# Antibody mutations against a bacterial acyl-CoA thioesterase

The target is a bacterial acyl-CoA thioesterase: MTPASIQVRLTDIDILGHVNNAIYLSYFEMTRIHYFNQLVGPDWDWMENGVVLVQNKVNYLLPIFLYDAPQIHMHCIHIGNKSFTLSYEVFVNGQLKTTGKSILVGFNAKKHQSIEIPEDMRTALLKLRQKQ

The starting antibody Fv, numbered sequentially along each chain: VH: QVQLQQSGAEVKKPGESLKISCEASGYTFTQLLIGWVRQMPGKGLEWMGIIIINAADARYSPPFQGQVTITADRSITTAYLEWSSLKASDTAMYYCARLDVSSYSLGFDPWGQGTLVTVSS VL: DIQMTQSPDSLAVSLGERATINCESSQTVFNPVYSRDGLAWYQQKPGQPPKLLISWASTRASGVPDRFSGSGSGTSFTLTISSLQAEDVAVYYCQQITGNSITFGQGTRLEIK

Predicted starting complex, target first:
């Protein structure tokens, strides 16, 4: 599984000269899309078998700058009945800059209700497991 | 050790244009942030804007947006502050300063020596 | 925009005595990337550019005497000079620095009583 390659854009940079703290959440979203496209394909029915984000956590270790080329590794560190937790490690030139976590819940957008994680998604998440 | 050298004092008339400079030397960092600060006679400090030299990307304090132009020349590590049409109310001391941001430092350090701009009819 | 209000506007303090300058922001200035308040203090003597005294609300800049200290959090910050020296006569400014803006306080003039 390839890590997500992030293009840092000028609009990501605040007046302190580095990536704004909130922009990392967008990088995590791009990373989720990158990995799930590889795992379940682009035709996955996110309306019927979707997810909702419930929580993010970000640990800012070192700043990221405009001409950096971040690589983000994503793993699944917990799989529940309706929920799962993803972890992120953000590297620039092999140096760890940021870690993070997201908690997501299976969700059917058409019915407006939480769902158990579909078996195909559970299989995909197991491929992302990393020992703790 | 970063040093900032500003261009010399200016005496101008209303309506004239002006471009003053701030040259950085002793610089080896990957990114250089230069802010411009106005101090009107007998008054306090006002942040005007800041530029990321390497990207030539300027950000302005709202009162100064559209009133001045901040630019840079990366090849000589120089920032500029420019007026297209000076007013008497532009009479002030203008400082440039490097914004230093790390786990140990936050703030403008060092400062240039200042450029006095006098605008009178 | 974040407003920075210093108090008092001026003060006179006897040599060797404690000087206290307050700075209030209109909203919090916490920086989550650094887990610290984005507040700095400056000293400006007549005819000179400002000099950085305090970073991150409480960290002294290099070469700043230990009689200068900064404290506070959230929206309320204080600069303290524990034993005033003659060379400390100056105008002092607080400054907020967030990723979205930079704002100076109006300044506090410190004199010898």
């Amino acid at each position: 599984m390839t890590p997500a390659s992030i293009q840092v854009r000028l609009t990501d940079i605040d007046i302190l000269g580095h990536v704004n703290n909130a922009i990392y959440l967008s990088y995590f979203e791009m990373t989720r899309i990158h990995y799930f496209n590889q795992l379940v394909g682009p035709d996955w029915d996110w309306m019927e078998n979707g997810v909702v984000l419930v929580q993010n956590k970000v640990n800012y270790l070192l700043p990221i700058f405009l001409y950096d080329a971040p690589q983000i590794h994503m793993h699944c560190i917990h799989i529940g009945n309706k929920s799962f937790t993803l972890s992120y490690e953000v590297f620039v030139n092999g140096q760890l800059k940021t870690t993070g976590k997201s908690i997501l819940v299976g969700f059917n957008a058409k019915k407006h209700q939480s769902i158990e994680i579909p078996e195909d998604m559970r299989t995909a998440l197991l491929k992302l497991r990393q020992k703790q | 050790q970063v040093q900032l050298q500003q261009s010399g004092a200016e005496v101008k008339k209303p309506g004239e244009s002006l471009k003053i400079s701030c040259e950085a030397s002793g610089y080896t960092f990957t990114q250089l942030l230069i802010g411009w600060v106005r101090q009107m006679p007998g008054k306090g400090l006002e942040w005007m804007g800041i530029i990321i030299i390497n990207a030539a990307d300027a950000r302005y304090s709202p009162p100064f947006q559209g009133q001045v132009t901040i630019t840079a020349d990366r090849s000589i590590t120089t920032a500029y502050l420019e007026w297209s049409s000076l007013k008497a109310s532009d009479t002030a001391m203008y400082y440039c300063a490097r914004l230093d941001v790390s786990s140990y430092s936050l703030g403008f350090d060092p400062w240039g020596q200042g450029t006095l701009v006098t605008v009178s009819s | 925009d974040i407003q920075m209000t210093q108090s008092p506007d001026s003060l006179a303090v006897s040599l060797g005595e404690r000087a206290t300058i307050n700075c209030e922001s209109s909203q919090t200035v916490f920086n989550p990337v650094y887990s610290r308040d984005g507040l700095a203090w400056y000293q400006q003597k007549p005819g000179q550019p400002p000099k950085l005294l305090i970073s991150w609300a409480s960290t002294r800049a290099s070469g700043v005497p230990d009689r200068f200290s900064g404290s506070g959090s959230g929206t309320s910050f204080t600069l303290t000079i524990s034993s005033l020296q003659a060379e400390d006569v100056a105008v002092y400014y607080c400054q907020q620095i967030t990723g979205n803006s930079i704002t100076f306080g109006q300044g506090t003039r410190l004199e010898i009583k």

All structures and outcomes here come from a structural model and, though plausible, are untested predictions.

## Step 1: heavy-chain Tyr57, light-chain Gln34 and Phe99

Q: What happens with tyrosine in place of heavy-chain Asp57, glutamine in place of light-chain Tyr34 and phenylalanine in place of light-chain Gly99?

A: Predicted binding is much weaker than for the starting design, which remains the running best. Originally, Asp57 touches target Leu10, Tyr34 hydrogen-bonds to target His18, and Gly99 in CDR-L3 forms a backbone-to-backbone hydrogen bond with target Ile15. The variant cannot be placed reliably; a ring may crowd that close backbone approach.

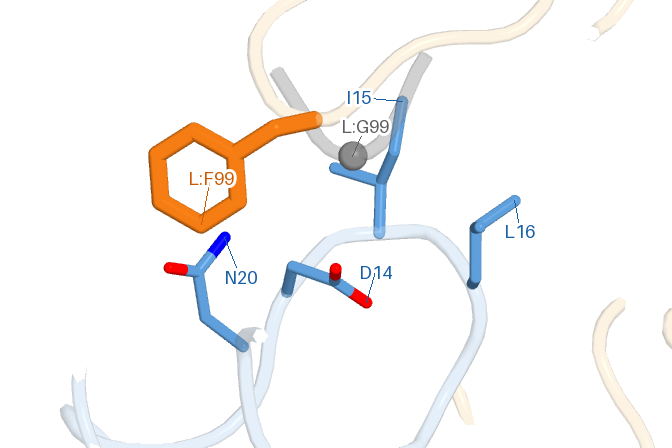
Phenylalanine (orange) in place of light-chain Gly99 (gray), overlaid on the earlier pose beside target Asp14, Ile15, Leu16 and Asn20 (blue). These views use one predicted model apiece and draw its polar contacts as dashes; the text goes by what most predictions agree on, which may be fewer bonds.

## Step 2: heavy-chain Arg33, light-chain Asn32 and Val99

Q: What about arginine in place of heavy-chain Leu33, asparagine in place of light-chain Pro32 and valine in place of light-chain Gly99?

A: This is expected to be a much weaker binder, with no dependable pose. Leu33 lies against target Leu16, and Pro32 against target Asn21. Charge beside a leucine, a loosened loop or branching at position 99 could each contribute.

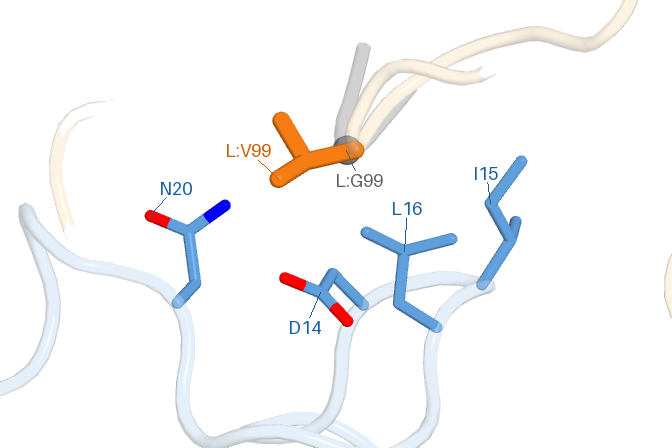
Valine in place of light-chain Gly99, near target Asp14, Ile15 and Leu16.

## Step 3: heavy-chain Glu55, light-chain Lys99

Q: How does the design fare with glutamate in place of heavy-chain Ala55 and lysine in place of light-chain Gly99?

A: Predicted binding is far weaker, and the pose is unresolved. Ala55 grazes target Leu10, Leu66 and Tyr67, hydrophobic company for a charge. Lysine could complement target Asp14 but may be too long.

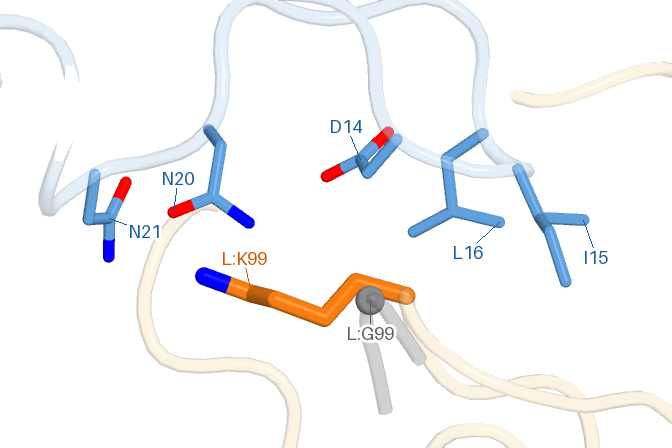
Lysine in place of light-chain Gly99, near target Asp14, Ile15 and Asn20.

## Step 4: light-chain Leu33 and Ala99

Q: What follows from leucine in place of light-chain Val33 and alanine in place of light-chain Gly99?

A: Predicted binding is stronger, and this becomes the running best. Leu33 in CDR-L1 keeps valine's contacts with target Asn21 and Tyr60 and also reaches His18. Ala99 retains the backbone bond while adding contact with target Asp14. Either small enlargement may fill spare room.

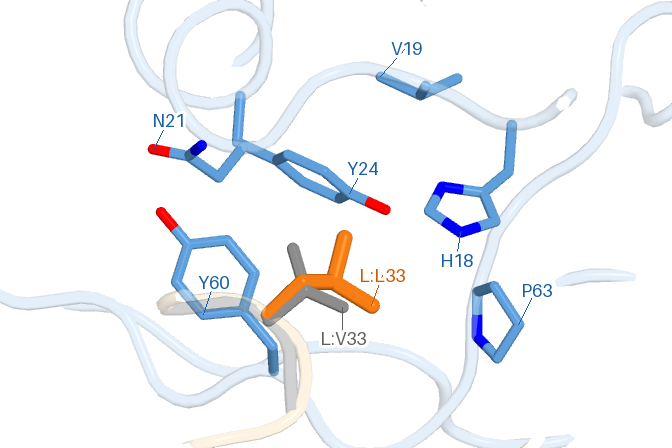
Leucine in place of light-chain Val33, near target His18, Asn21 and Tyr60.

## Step 5: heavy-chain Asn31, Leu52 and Tyr57

Q: On the heavy chain, what comes of asparagine in place of Gln31, leucine in place of Ile52 and tyrosine in place of Asp57?

A: The variant is expected to be a stronger binder, and all three mutations carry forward. Asn31 keeps contact with target Phe65 but loses glutamine's hydrogen bond to the target Gly17 backbone. Position 52 stays marginal, while Tyr57 plausibly suits target Leu10 better than a carboxylate does. Heavy-chain Arg59, already bonded to the target Ile13 backbone, gains a backbone bond and contact with Asp14.

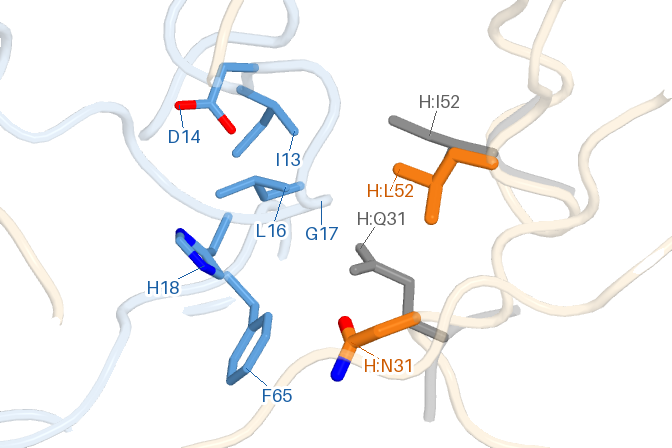
Asparagine in place of heavy-chain Gln31 and leucine in place of heavy-chain Ile52, near target Ile13, Gly17 and Phe65.

## Step 6: heavy-chain Val31 and Asn59, light-chain His99

Q: What happens with valine in place of heavy-chain Asn31, asparagine in place of heavy-chain Arg59 and histidine in place of light-chain Ala99?

A: Much weaker binding is predicted, without a trustworthy pose. Asparagine is probably too short for arginine's bonds to target Ile13 and Asp14, and histidine may crowd target Ile15. Valine's effect at target Phe65 is unknown.

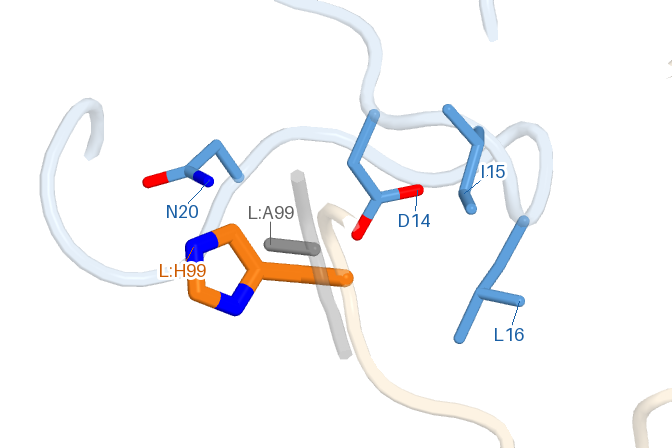
Histidine in place of light-chain Ala99, near target Asp14, Ile15 and Leu16.

## Step 7: heavy-chain His31 and Ile106, light-chain Pro99

Q: What about histidine in place of heavy-chain Asn31, isoleucine in place of heavy-chain Leu106 and proline in place of light-chain Ala99?

A: Predicted binding is weaker. His31 still meets target Phe65, position 106 has no lasting target contact, and Pro99 keeps alanine's contacts while adding target Leu16. Heavy-chain Arg59, however, loses its bond to target Asp14, which may explain the decline.

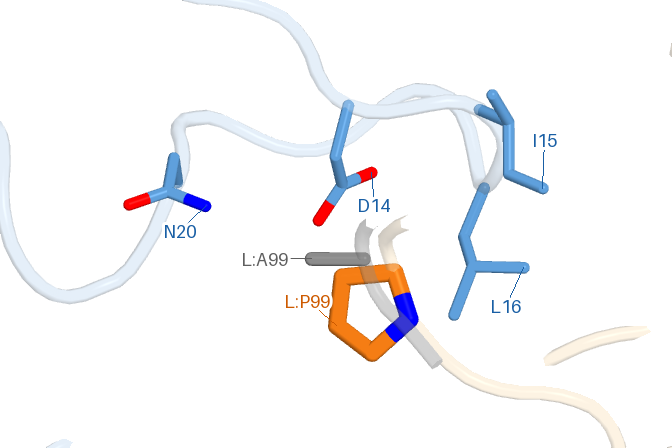
Proline in place of light-chain Ala99, near target Asp14, Ile15 and Leu16.

## Step 8: heavy-chain Asn59, light-chain Asp101 and Glu102

Q: What results from asparagine in place of heavy-chain Arg59, aspartate in place of light-chain Ser101 and glutamate in place of light-chain Ile102?

A: A far weaker binder is expected, and its placement is uncertain. Arg59 and Ile102 both rest against target Ile15, which Ser101 brushes. Two acids probably suit this hydrophobic side chain poorly, and arginine's hydrogen bonding is removed too.

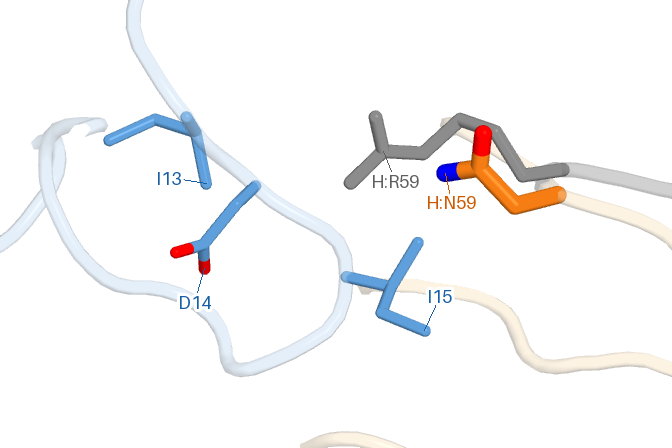
Asparagine in place of heavy-chain Arg59, near target Ile13, Asp14 and Ile15.

## Step 9: heavy-chain Gly55 and Tyr59, light-chain Ile98

Q: What follows from glycine in place of heavy-chain Ala55, tyrosine in place of heavy-chain Arg59 and isoleucine in place of light-chain Thr98?

A: Predicted binding is much weaker. Tyr59 still touches target Ile15 but makes neither backbone bond, suggesting that hydrophobic contact cannot replace them. Positions 55 and 98 remain peripheral, and light-chain Tyr34 loses its packing against target His18.

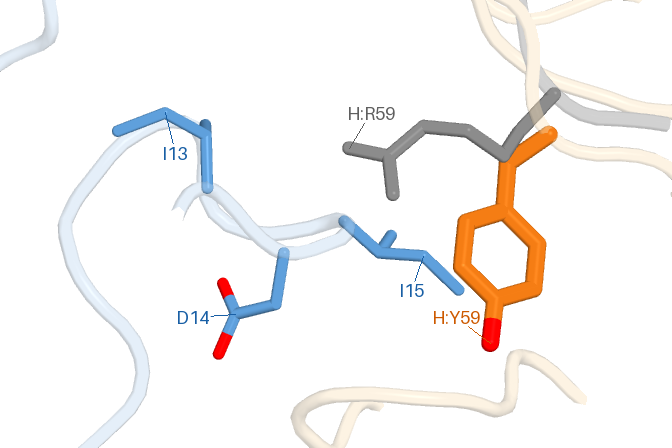
Tyrosine in place of heavy-chain Arg59, near target Ile13, Asp14 and Ile15.

## Step 10: heavy-chain Tyr54 and Glu59, light-chain Phe31

Q: What comes of tyrosine in place of heavy-chain Asn54, glutamate in place of heavy-chain Arg59 and phenylalanine in place of light-chain Asn31?

A: Binding is predicted to be far weaker, and no clear pose emerges. Glutamate cannot donate hydrogen bonds to backbone carbonyls and may repel target Asp14. The rings replace residues that only skim target Tyr67 and Leu16, respectively.

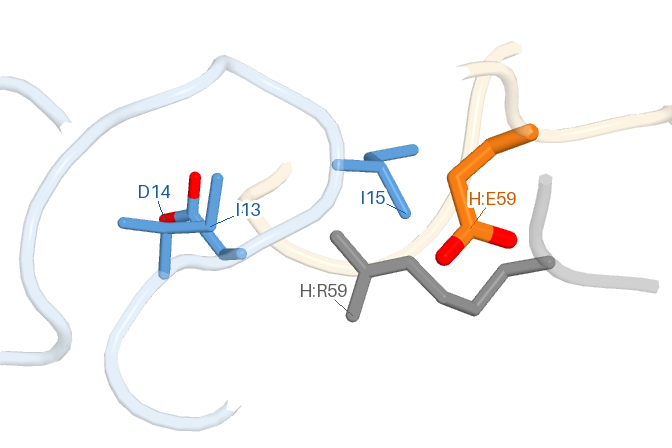
Glutamate in place of heavy-chain Arg59, near target Ile13, Asp14 and Ile15.

## Step 11: heavy-chain Asn59, light-chain His34 and Tyr99

Q: What about asparagine in place of heavy-chain Arg59, histidine in place of light-chain Tyr34 and tyrosine in place of light-chain Ala99?

A: This should be a much weaker binder, according to the model, which finds no reliable pose. The original residues hydrogen-bond to target Ile13, Asp14, Ile15 and His18, so the mutations may undermine several holds on one loop.

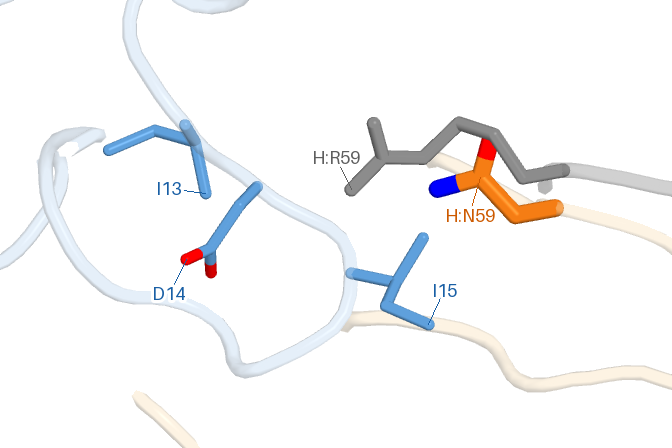
Asparagine in place of heavy-chain Arg59, beside target Ile13, Asp14 and Ile15.

## Step 12: heavy-chain Ser29, light-chain Asn35 and Pro99

Q: What happens with serine in place of heavy-chain Phe29, asparagine in place of light-chain Ser35 and proline in place of light-chain Ala99?

A: Predicted binding is essentially unchanged, so the running best stays. Positions 29 and 35 lack persistent target contacts before and after. Pro99 again keeps the backbone bond and adds target Leu16, suggesting this compact residue is tolerated.

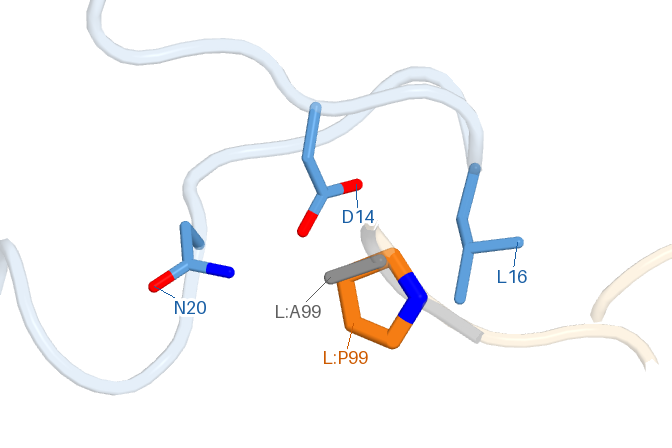
Proline in place of light-chain Ala99, beside target Asp14, Leu16 and Asn20.

## Step 13: light-chain Met31 and Val101

Q: On the light chain, what results from methionine in place of Asn31 and valine in place of Ser101?

A: Much weaker binding is predicted. Old and new residues alike only graze target Leu16 and Ile15, respectively, which explains little. The cost may be indirect: although heavy-chain Val101 gains contact with target His18, heavy-chain Arg59 lets go of target Asp14.

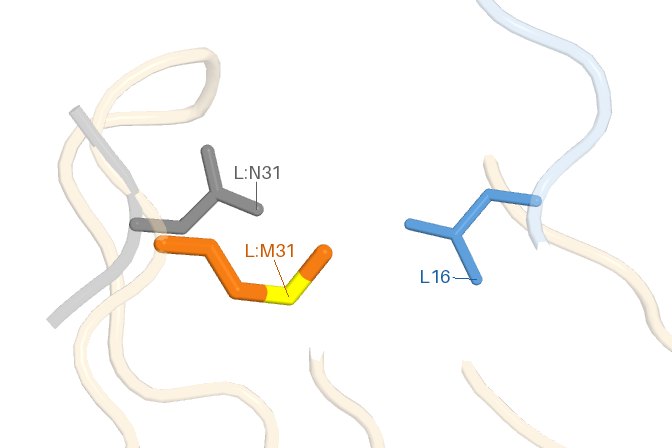
Methionine in place of light-chain Asn31, near target Leu16.

## Step 14: heavy-chain Ile106, light-chain Lys35 and Asp99

Q: What follows from isoleucine in place of heavy-chain Leu106, lysine in place of light-chain Ser35 and aspartate in place of light-chain Ala99?

A: Predicted binding is stronger, making this the running best. Lys35 reaches the target Tyr60 backbone with a hydrogen bond that serine lacked. Asp99 keeps alanine's contacts and hydrogen-bonds to target Asn20. These bonds may outweigh the like charges of Asp99 and target Asp14. Ile106 makes no steady contact; light-chain Leu33 gains target Pro63, while light-chain Tyr34 loses its packing against target His18.

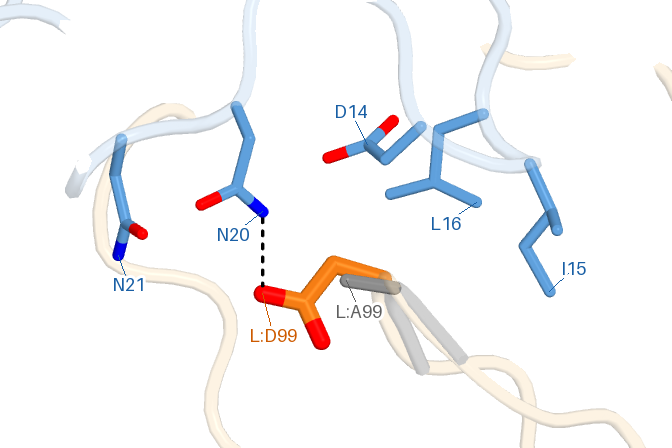
Aspartate in place of light-chain Ala99, near target Asp14, Ile15 and Asn20.

## Step 15: heavy-chain Val55 and Pro59, light-chain Val98

Q: What about valine in place of heavy-chain Ala55, proline in place of heavy-chain Arg59 and valine in place of light-chain Thr98?

A: The result is expected to be a far weaker binder. Val55 gains firmer contact with target Leu66, but Pro59 loses both of arginine's backbone bonds. CDR-L3 also seems to slip: Val98 drifts from the target, and light-chain Asn100 takes over from Asp99 at target Asp14 and Ile15.

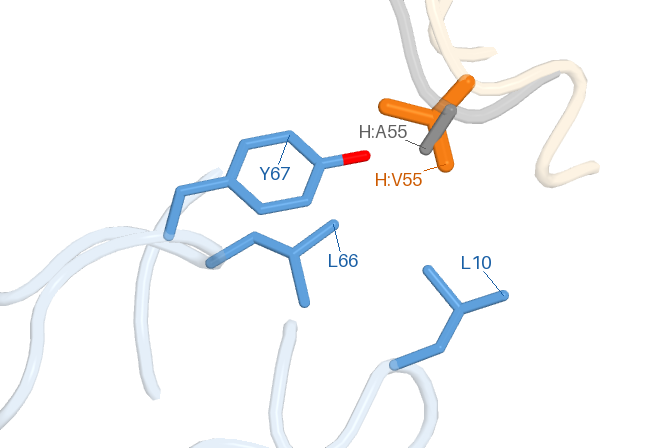
Valine in place of heavy-chain Ala55, near target Leu10, Leu66 and Tyr67.

## Step 16: heavy-chain Val33, Met52 and Gly57

Q: On the heavy chain, what happens with valine in place of Leu33, methionine in place of Leu52 and glycine in place of Tyr57?

A: Predicted binding is much weaker. Val33 gives up leucine's close fit with target Leu16 and Gly17, and Gly57 scarcely reaches target Leu10. Met52 gains contact with target Ile13, apparently too little to offset the shrinkage.

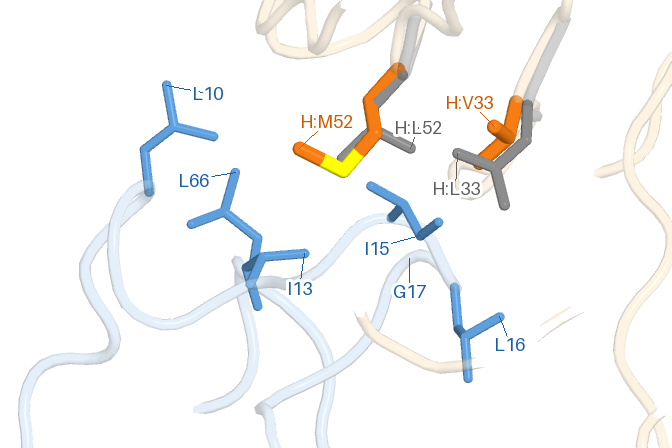
Valine in place of heavy-chain Leu33 and methionine in place of heavy-chain Leu52, near target Ile13, Leu16 and Gly17.

## Step 17: light-chain Leu99 and Phe101

Q: On the light chain, what comes of leucine in place of Asp99 and phenylalanine in place of Ser101?

A: A much weaker binder is expected. Leu99 keeps the backbone bond, removes the like-charge pairing and touches target Leu16, but forfeits the bond to target Asn20. Phe101, like serine, only brushes target Ile15. Heavy-chain Leu33 loses target Gly17, and gains at target Leu16 and His18 by other residues apparently do not compensate.

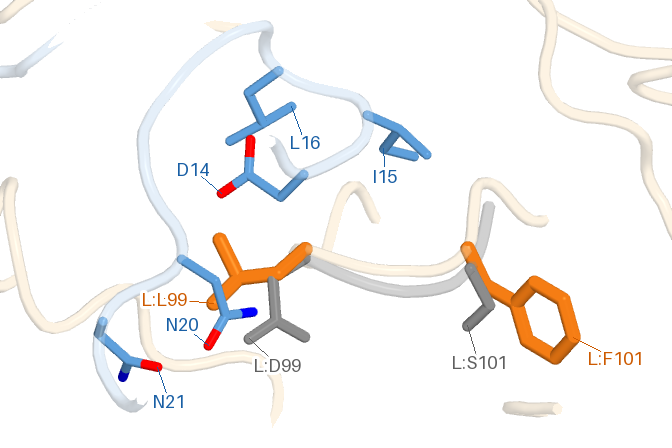
Leucine in place of light-chain Asp99 and phenylalanine in place of light-chain Ser101, near target Asp14, Ile15 and Asn20.

## The resulting design

The best design overall, from step 14, combines the mutations of steps 4, 5 and 14. Its modelled interface is confident, and its predicted binding is far stronger than at the start.

Its sequence: VH: QVQLQQSGAEVKKPGESLKISCEASGYTFTNLLIGWVRQMPGKGLEWMGIILINAAYARYSPPFQGQVTITADRSITTAYLEWSSLKASDTAMYYCARLDVSSYSIGFDPWGQGTLVTVSS VL: DIQMTQSPDSLAVSLGERATINCESSQTVFNPLYKRDGLAWYQQKPGQPPKLLISWASTRASGVPDRFSGSGSGTSFTLTISSLQAEDVAVYYCQQITDNSITFGQGTRLEIK

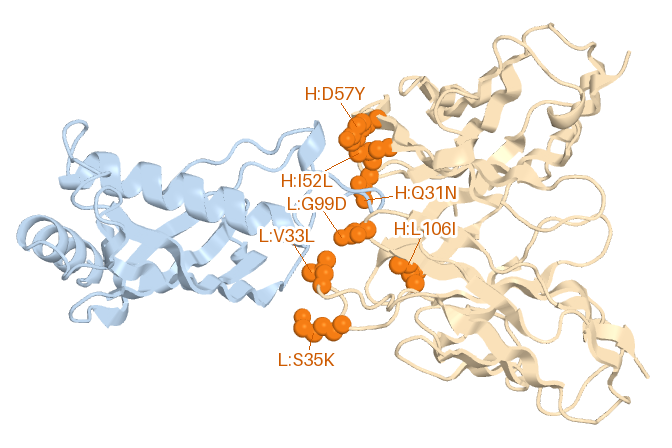
The whole final complex, with the target pale blue, the binder pale orange and side chains that differ from the start as orange spheres.

## What this target wants

The predictions favor hydrogen bonds to the backbone of the target loop at Ile13, Asp14 and Ile15. Heavy-chain position 59 appears to need arginine's long hydrogen-bond donor, as every variant replacing it is predicted to bind much more weakly. Light-chain position 99 favors compact residues, with aspartate also reaching target Asn20. Light-chain Lys35 adds a backbone bond at target Tyr60.

Around these bonds, the model favors hydrophobic cover: heavy-chain Ile50 and light-chain Ile102 on target Ile15, heavy-chain Leu33 and Val101 on target Leu16, heavy-chain Tyr57 on target Leu10, and light-chain Pro32 and Leu33 around target Tyr60. Heavy-chain Asn31 rests against target Phe65.

The predictions disfavor long, aromatic or branched hydrophobic side chains at light-chain position 99, replacing light-chain Ser101 or Asn31 with larger residues, and shrinking heavy-chain Leu33 and Tyr57. Because mutations always come in groups, each of these preferences is an inference.